# A minibinder against a strand and its flanking helices in methylmalonyl-CoA mutase

A phenylalanine sits midway along a largely hydrophobic β-strand of the target, methylmalonyl-CoA mutase from Actinomycetes. This strand and the leucine-bearing helices nearby form the site for a 64-residue minibinder. All structures and outcomes here are computed rather than measured, so each verdict on binding is a prediction drawn from a modeled interface.

Target sequence: MTRVRPRVLLVELTETPEAARLSRLLRDAGVEVIHAGVLAGAEPILRTAEQEDPDALGVFGGAAPAGLADGLGDVHLFVVGPGNTDDPENPAEPLEALAERLAGGRSHTARIPSDRAR

Starting binder: MSSYYKGLDENVLRRMEKRYKKDPKKFEKTIELFYRIQKDLGKITFPNDENIDFFLELLEPIVN

The binder's second helix initially lies against target residues Glu18 to Leu25, the following loop runs along target Leu77 to Gly81, and the third helix reaches from target His76 to Ala29. Each mutant is made from, and compared with, the parent sequence, meaning the best design up to that point.

## Ile62Leu

The Ile62Leu mutant outperforms the starting binder in silico. Near the end of the third helix, isoleucine rests against target Leu25 and Ala29; leucine keeps both and also reaches Asp28. Moving the branch outward by one carbon may improve the fit, and leucine generally suits a helix better. This mutant becomes the parent sequence.

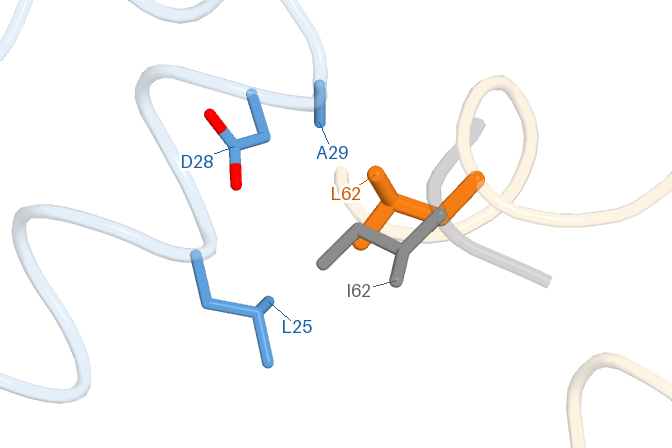
Ile62Leu beside target Leu25, Asp28 and Ala29, with the old side chain gray, the new one orange and target residues blue. Dashes in these pictures mark polar contacts in a single prediction; the description keeps to bonds found in a majority of the models.

## Phe46Ile

Phe46Ile is predicted to be strongly deleterious. In the parent sequence, this loop phenylalanine meets target Phe78, whereas the mutant cannot be placed reliably on the target. A short, branched side chain probably cannot replace the broad contact between two aromatic residues.

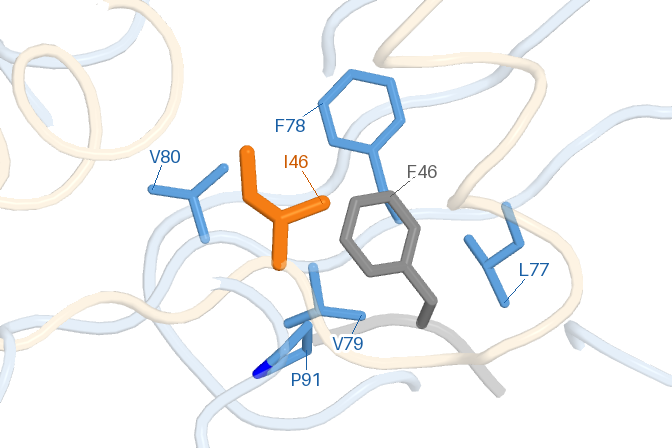
Phe46Ile superimposed on the parent pose, with target Leu77 through Val80 and Pro91.

## Leu58Ile

With Leu58Ile, the design scores far below the parent sequence. Leu58 projects from the third helix into a hydrophobic cluster of target Pro6, Val8, Leu26 and Val31, and its isomer yields no dependable model of the complex. Since size and hydrophobicity hardly differ, the likely causes are shape and the poorer fit of a β-branched residue at this point in the helix.

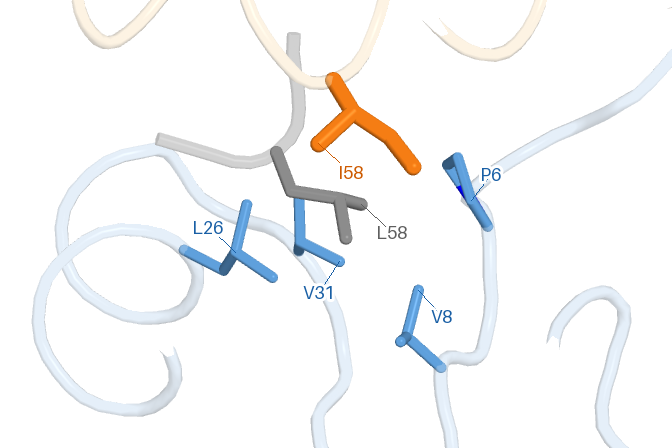
Leu58Ile among target Pro6, Val8, Leu26 and Val31.

## Leu41Gln

Leu41Gln brings a large predicted loss. The leucine, in the second helix, lies against target Glu18, Arg21 and Leu22; with glutamine, the binder's placement becomes uncertain. Although two of these neighbors are charged, their side chains have hydrocarbon stems, which together with Leu22 plausibly form a surface too nonpolar for an amide.

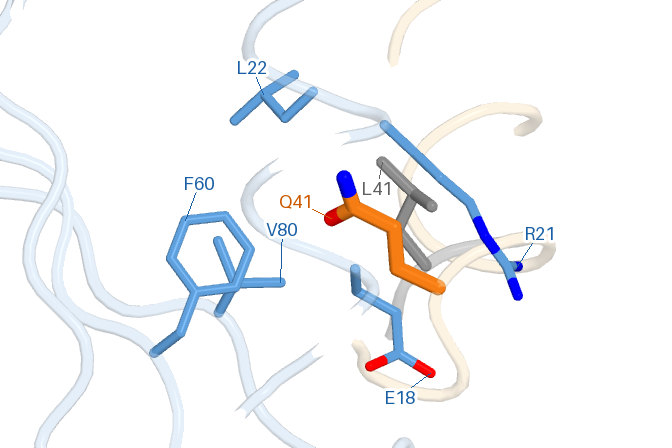
Leu41Gln superimposed on the parent pose, with target Glu18, Arg21, Leu22, Phe60 and Val80.

## Tyr20Gln

The Tyr20Gln change is predicted to be neutral. From the first helix, the tyrosine touches target Leu102 and hydrogen-bonds to the backbone of Leu102 and Ala103. Glutamine makes no lasting contact, the pose shifts, and binder Leu8 and Met16 leave target Pro94 and Leu98, respectively. These contacts therefore appear dispensable, but without a gain the parent sequence keeps its tyrosine.

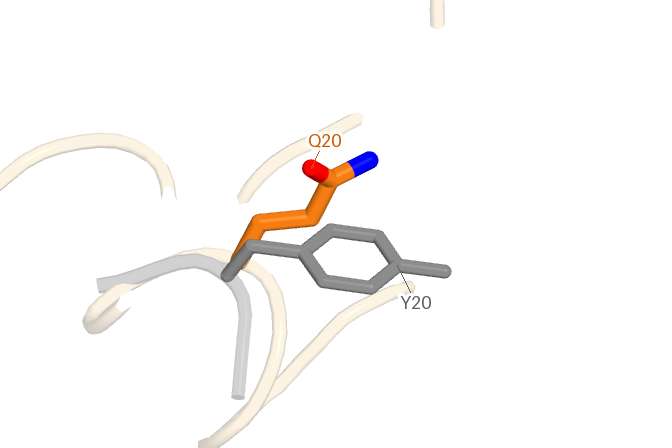
Tyr20Gln with the parent binder superimposed on the mutant pose and no target residue near enough to draw.

## Phe55Leu

The Phe55Leu mutant is expected to be a much weaker binder. Binder Phe55, in the third helix, joins binder Phe46 in contacting target Phe78, and no convincing complex emerges once it becomes leucine. Hydrophobicity alone seems insufficient here, perhaps because leucine lacks the reach and flat face of the ring.

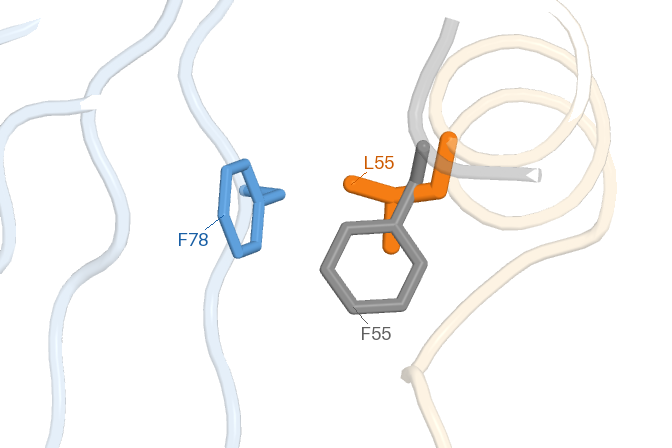
Phe55Leu next to target Phe78.

## Glu32Trp

Glu32Trp underperforms in silico by a wide margin. This second-helix glutamate has no persistent partner on the target in the parent sequence, yet tryptophan leaves the binder without a trustworthy pose. The contacts do not explain the loss.

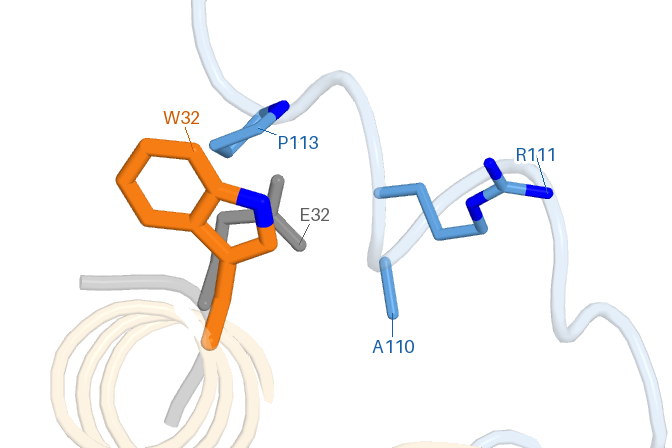
Glu32Trp superimposed on the parent pose, with target Ala110, Arg111 and Pro113.

## Lys43Pro

Lys43Pro gives a predicted gain. The loop lysine forms a salt bridge with target Asp87 and a main-chain hydrogen bond with target Gly81. Proline gives up the bridge, keeps the hydrogen bond and touches target Gly83. Its ring restricts the backbone and may hold the loop in a shape suited to the target strand.

The pose also shifts, which could contribute. Binder Leu8, Met16 and Tyr20 lose interactions, while binder Lys29 reaches target Leu102 and binder Glu32 settles against target Leu98, near the like-charged Glu93. The proline joins Leu62 in the parent sequence.

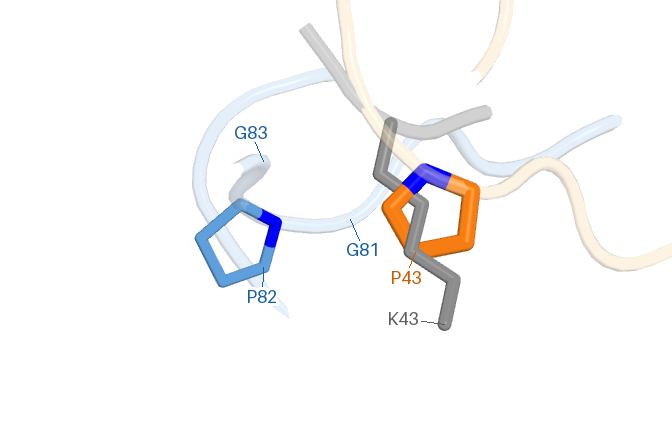
Lys43Pro beside target Gly81, Pro82 and Gly83, with the parent binder superimposed on the mutant pose.

## Leu41Ile

The Leu41Ile mutant scores about level with the parent sequence. Isoleucine retains target Glu18 and Leu22 and exchanges Arg21 and Leu95 for Val80. Next door, binder Asp40 trades a hydrogen bond to the target Leu95 backbone for one from its own backbone to target Arg21. Taken with the glutamine result, this suggests that position 41 needs a nonpolar side chain but allows some freedom of shape. Leucine stays.

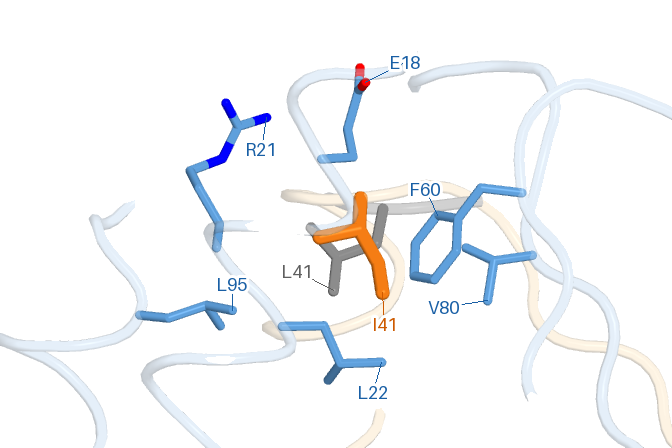
Leu41Ile among target Glu18, Arg21, Leu22, Phe60, Val80 and Leu95.

## Glu32Gln

Glu32Gln makes no appreciable difference in silico. In the current pose, the glutamate lies on target Leu98 and forms a salt bridge with Arg101, but sits close to the negative Glu93. Glutamine only grazes Leu98 and Arg101, and binder Arg36 picks up target Pro94. Removing the charge may cancel an attraction and a repulsion together. The change is not kept.

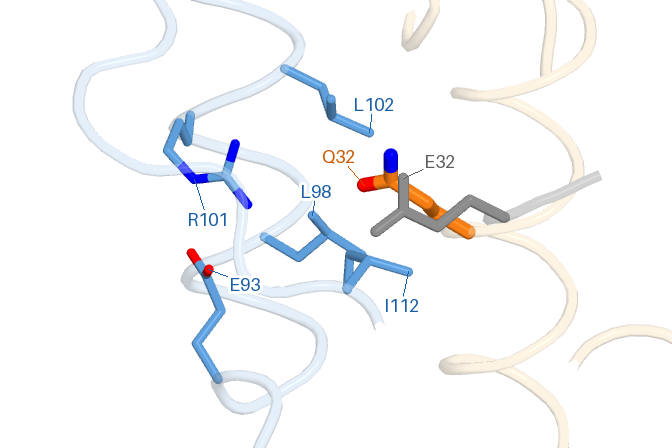
Glu32Gln with target Glu93, Leu98, Arg101, Leu102 and Ile112.

## Phe54Trp

Phe54Trp is predicted to be deleterious. The third-helix phenylalanine covers target Asp55, Ala56 and His76, and tryptophan extends this footprint to Pro6 and Val8. Contacts also rearrange along the second helix, where binder Leu41 loses target Arg21. The larger ring may disturb the binder's seating, so touching more of the target need not mean fitting it better.

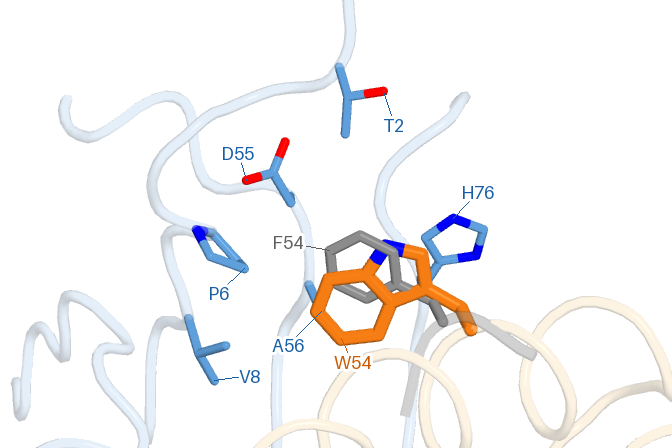
Phe54Trp with target Thr2, Pro6, Val8, Asp55, Ala56 and His76.

## Phe55Tyr

A large predicted loss follows from Phe55Tyr. The ring still meets target Phe78, but binder Ile37 and Asp40 lose interactions with target Leu95 and binder Glu32 leaves target Leu98, although binder Leu41 gains target Val80. The added hydroxyl may be crowded or left without a polar partner. With leucine also disfavored, the position appears to call for an unsubstituted phenyl ring.

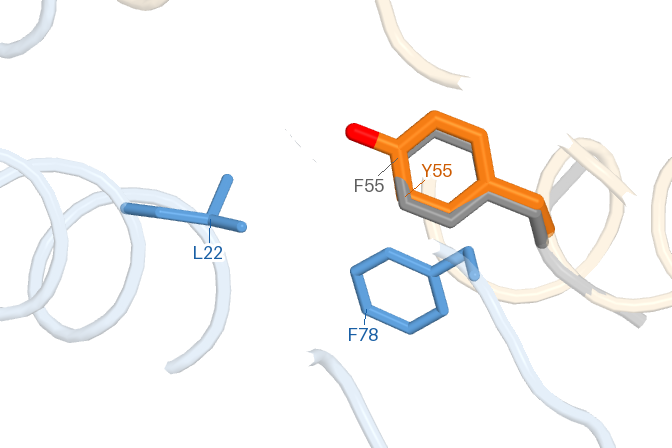
Phe55Tyr beside target Leu22 and Phe78.

## Ile37Leu

The Ile37Leu mutant is expected to bind about as well as the parent sequence. Either side chain spans target Leu25 and Leu95 from the second helix. Nearby contacts are exchanged: binder Arg36, for example, pairs with target Glu93 but approaches the positive Arg101. Preserving the aliphatic bridge seems sufficient, and isoleucine is retained.

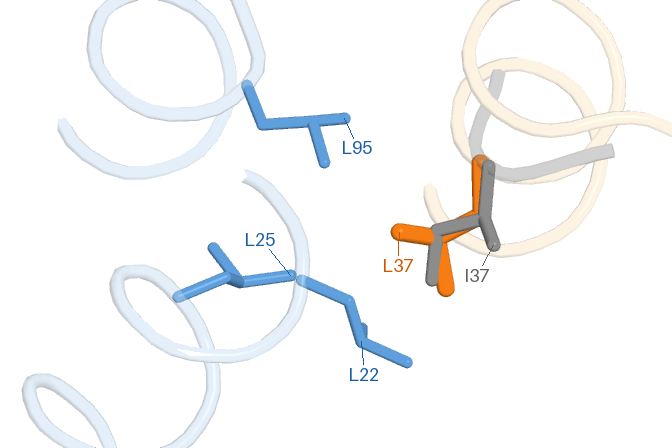
Ile37Leu among target Leu22, Leu25 and Leu95.

## Pro61Asp

Pro61Asp scores far below the parent sequence. The proline, in the third helix, rests on target Ala29, whereas aspartate forms a salt bridge with target Arg3. Binder Asp40 also loses its hydrogen bond to target Leu95. An ion pair near the end of the target chain is probably poor compensation for the nonpolar contact and backbone constraint of proline.

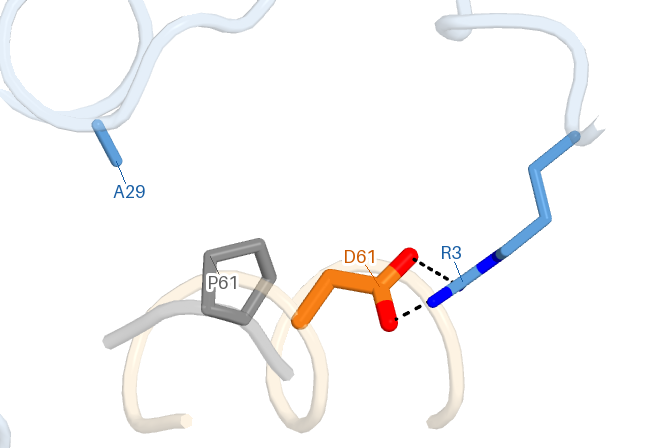
Pro61Asp with target Arg3 and Ala29.

## Ile44Trp

The Ile44Trp change is predicted to be highly deleterious. The loop isoleucine sits on target Phe78 and Val80, which project from the same face of the strand. With tryptophan the binder adopts a different pose, in which the indole misses Phe78 and meets target Thr16, Glu18, Phe60 and Val80 through Pro82. It is presumably too bulky for the original arrangement.

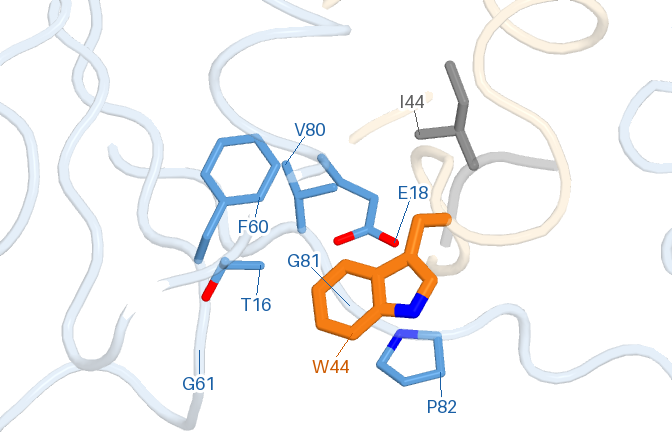
Ile44Trp with target Thr16, Glu18, Phe60, Gly61 and Val80 through Pro82, the parent binder superimposed on the mutant pose.

## Ile37Tyr

With Ile37Tyr, the design is expected to be a far weaker binder. Tyrosine keeps target Leu25 but contacts Arg21 in place of Leu95. The pose shifts, separating binder Lys29 and Glu32 from target Leu102 and Leu98, respectively. Since leucine is tolerated, the likely problem is fitting a long ring with a polar tip between two target leucines.

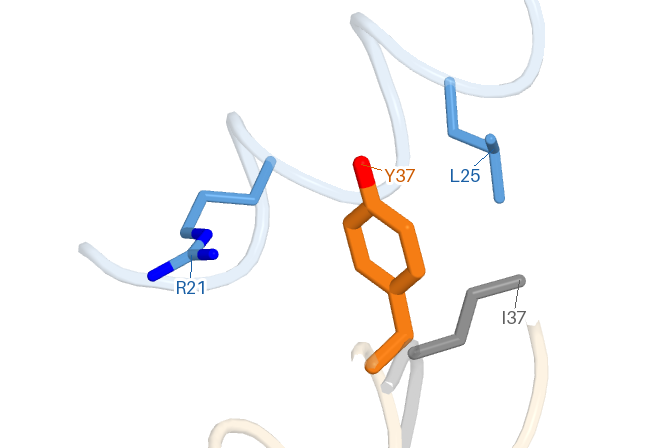
Ile37Tyr beside target Arg21 and Leu25, with the parent binder superimposed on the mutant pose.

## Asn51Asp

Asn51Asp is predicted to be beneficial. At this third-helix position, both residues touch target His76 and Leu77 and hydrogen-bond to the histidine and to the Leu77 backbone. The unchanged contacts leave the gain unexplained, though a carboxylate may be a better partner for histidine than a neutral amide. Aspartate enters the parent sequence.

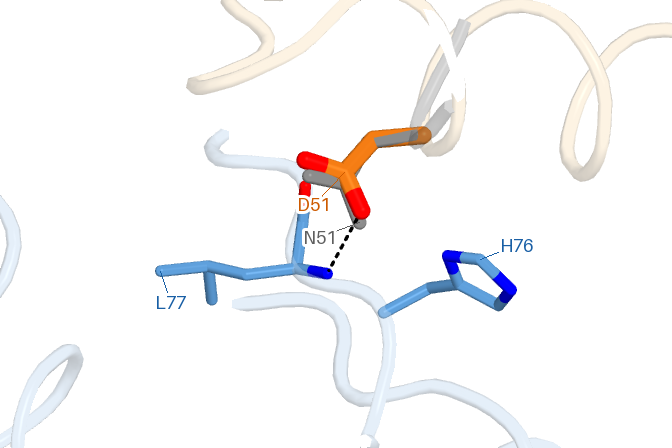
Asn51Asp next to target His76 and Leu77.

## Leu62Pro

The Leu62Pro mutant underperforms severely in silico. Leucine covers target Leu25 and Ala29, while proline merely brushes Ala29. The binder shifts, and its second helix loses contacts with target Leu98 and Leu102. Proline probably lacks the necessary reach and, directly after binder Pro61, may distort the end of the helix. Leucine remains.

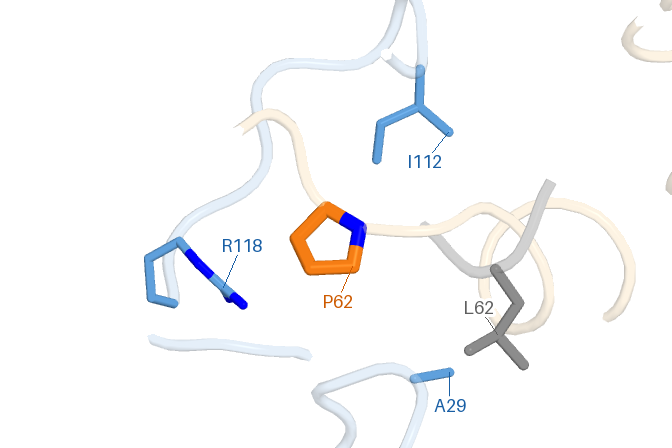
Leu62Pro with target Ala29, Ile112 and Arg118, the parent binder superimposed on the mutant pose.

## The resulting binder

The best design carries Ile62Leu, Lys43Pro and Asn51Asp. It scores far above the starting binder, and its interface is predicted with confidence.

Final sequence: MSSYYKGLDENVLRRMEKRYKKDPKKFEKTIELFYRIQKDLGPITFPNDEDIDFFLELLEPLVN

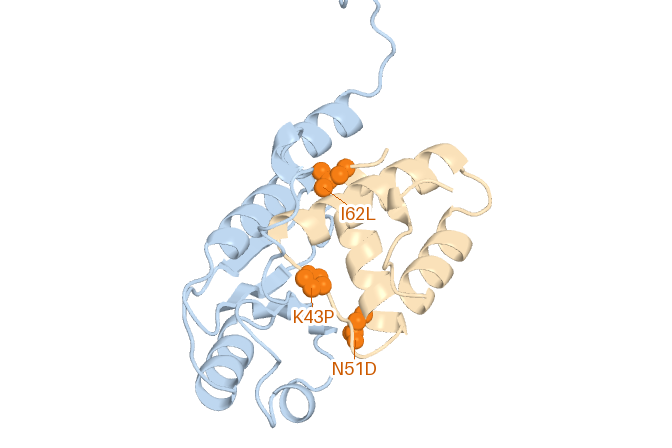
The final complex, with the target pale blue, the binder pale orange and the side chains of binder Pro43, Asp51 and Leu62 as orange spheres.

## What the target asks of a binder

The predictions favor a closely fitted hydrophobic center. Around target Phe78, they prefer phenylalanine at binder positions 46 and 55 and a compact isoleucine at 44. Along the third helix, they favor Phe54 against target His76, Leu58 in the cluster around target Val8 and Leu26, and Pro61 and Leu62 over target Ala29. Binder positions 37 and 41 call for medium-sized aliphatic side chains, with leucine and isoleucine doing about equally well.

Around this center, the models favor proline at binder position 43, in a loop that makes main-chain hydrogen bonds to target Val79 and Gly81, and aspartate at 51 facing target His76. Binder Tyr20 and Glu32 can each become glutamine at little predicted cost.

The predictions disfavor bulkier aromatic residues at binder positions 32, 37, 44 and 54, added polarity at 41, 55 and 61, loss of the ring at 46 or 55, β-branching at 58, and proline at 62. At this site, they reward matching the shape of the nonpolar surface over adding bulk to it.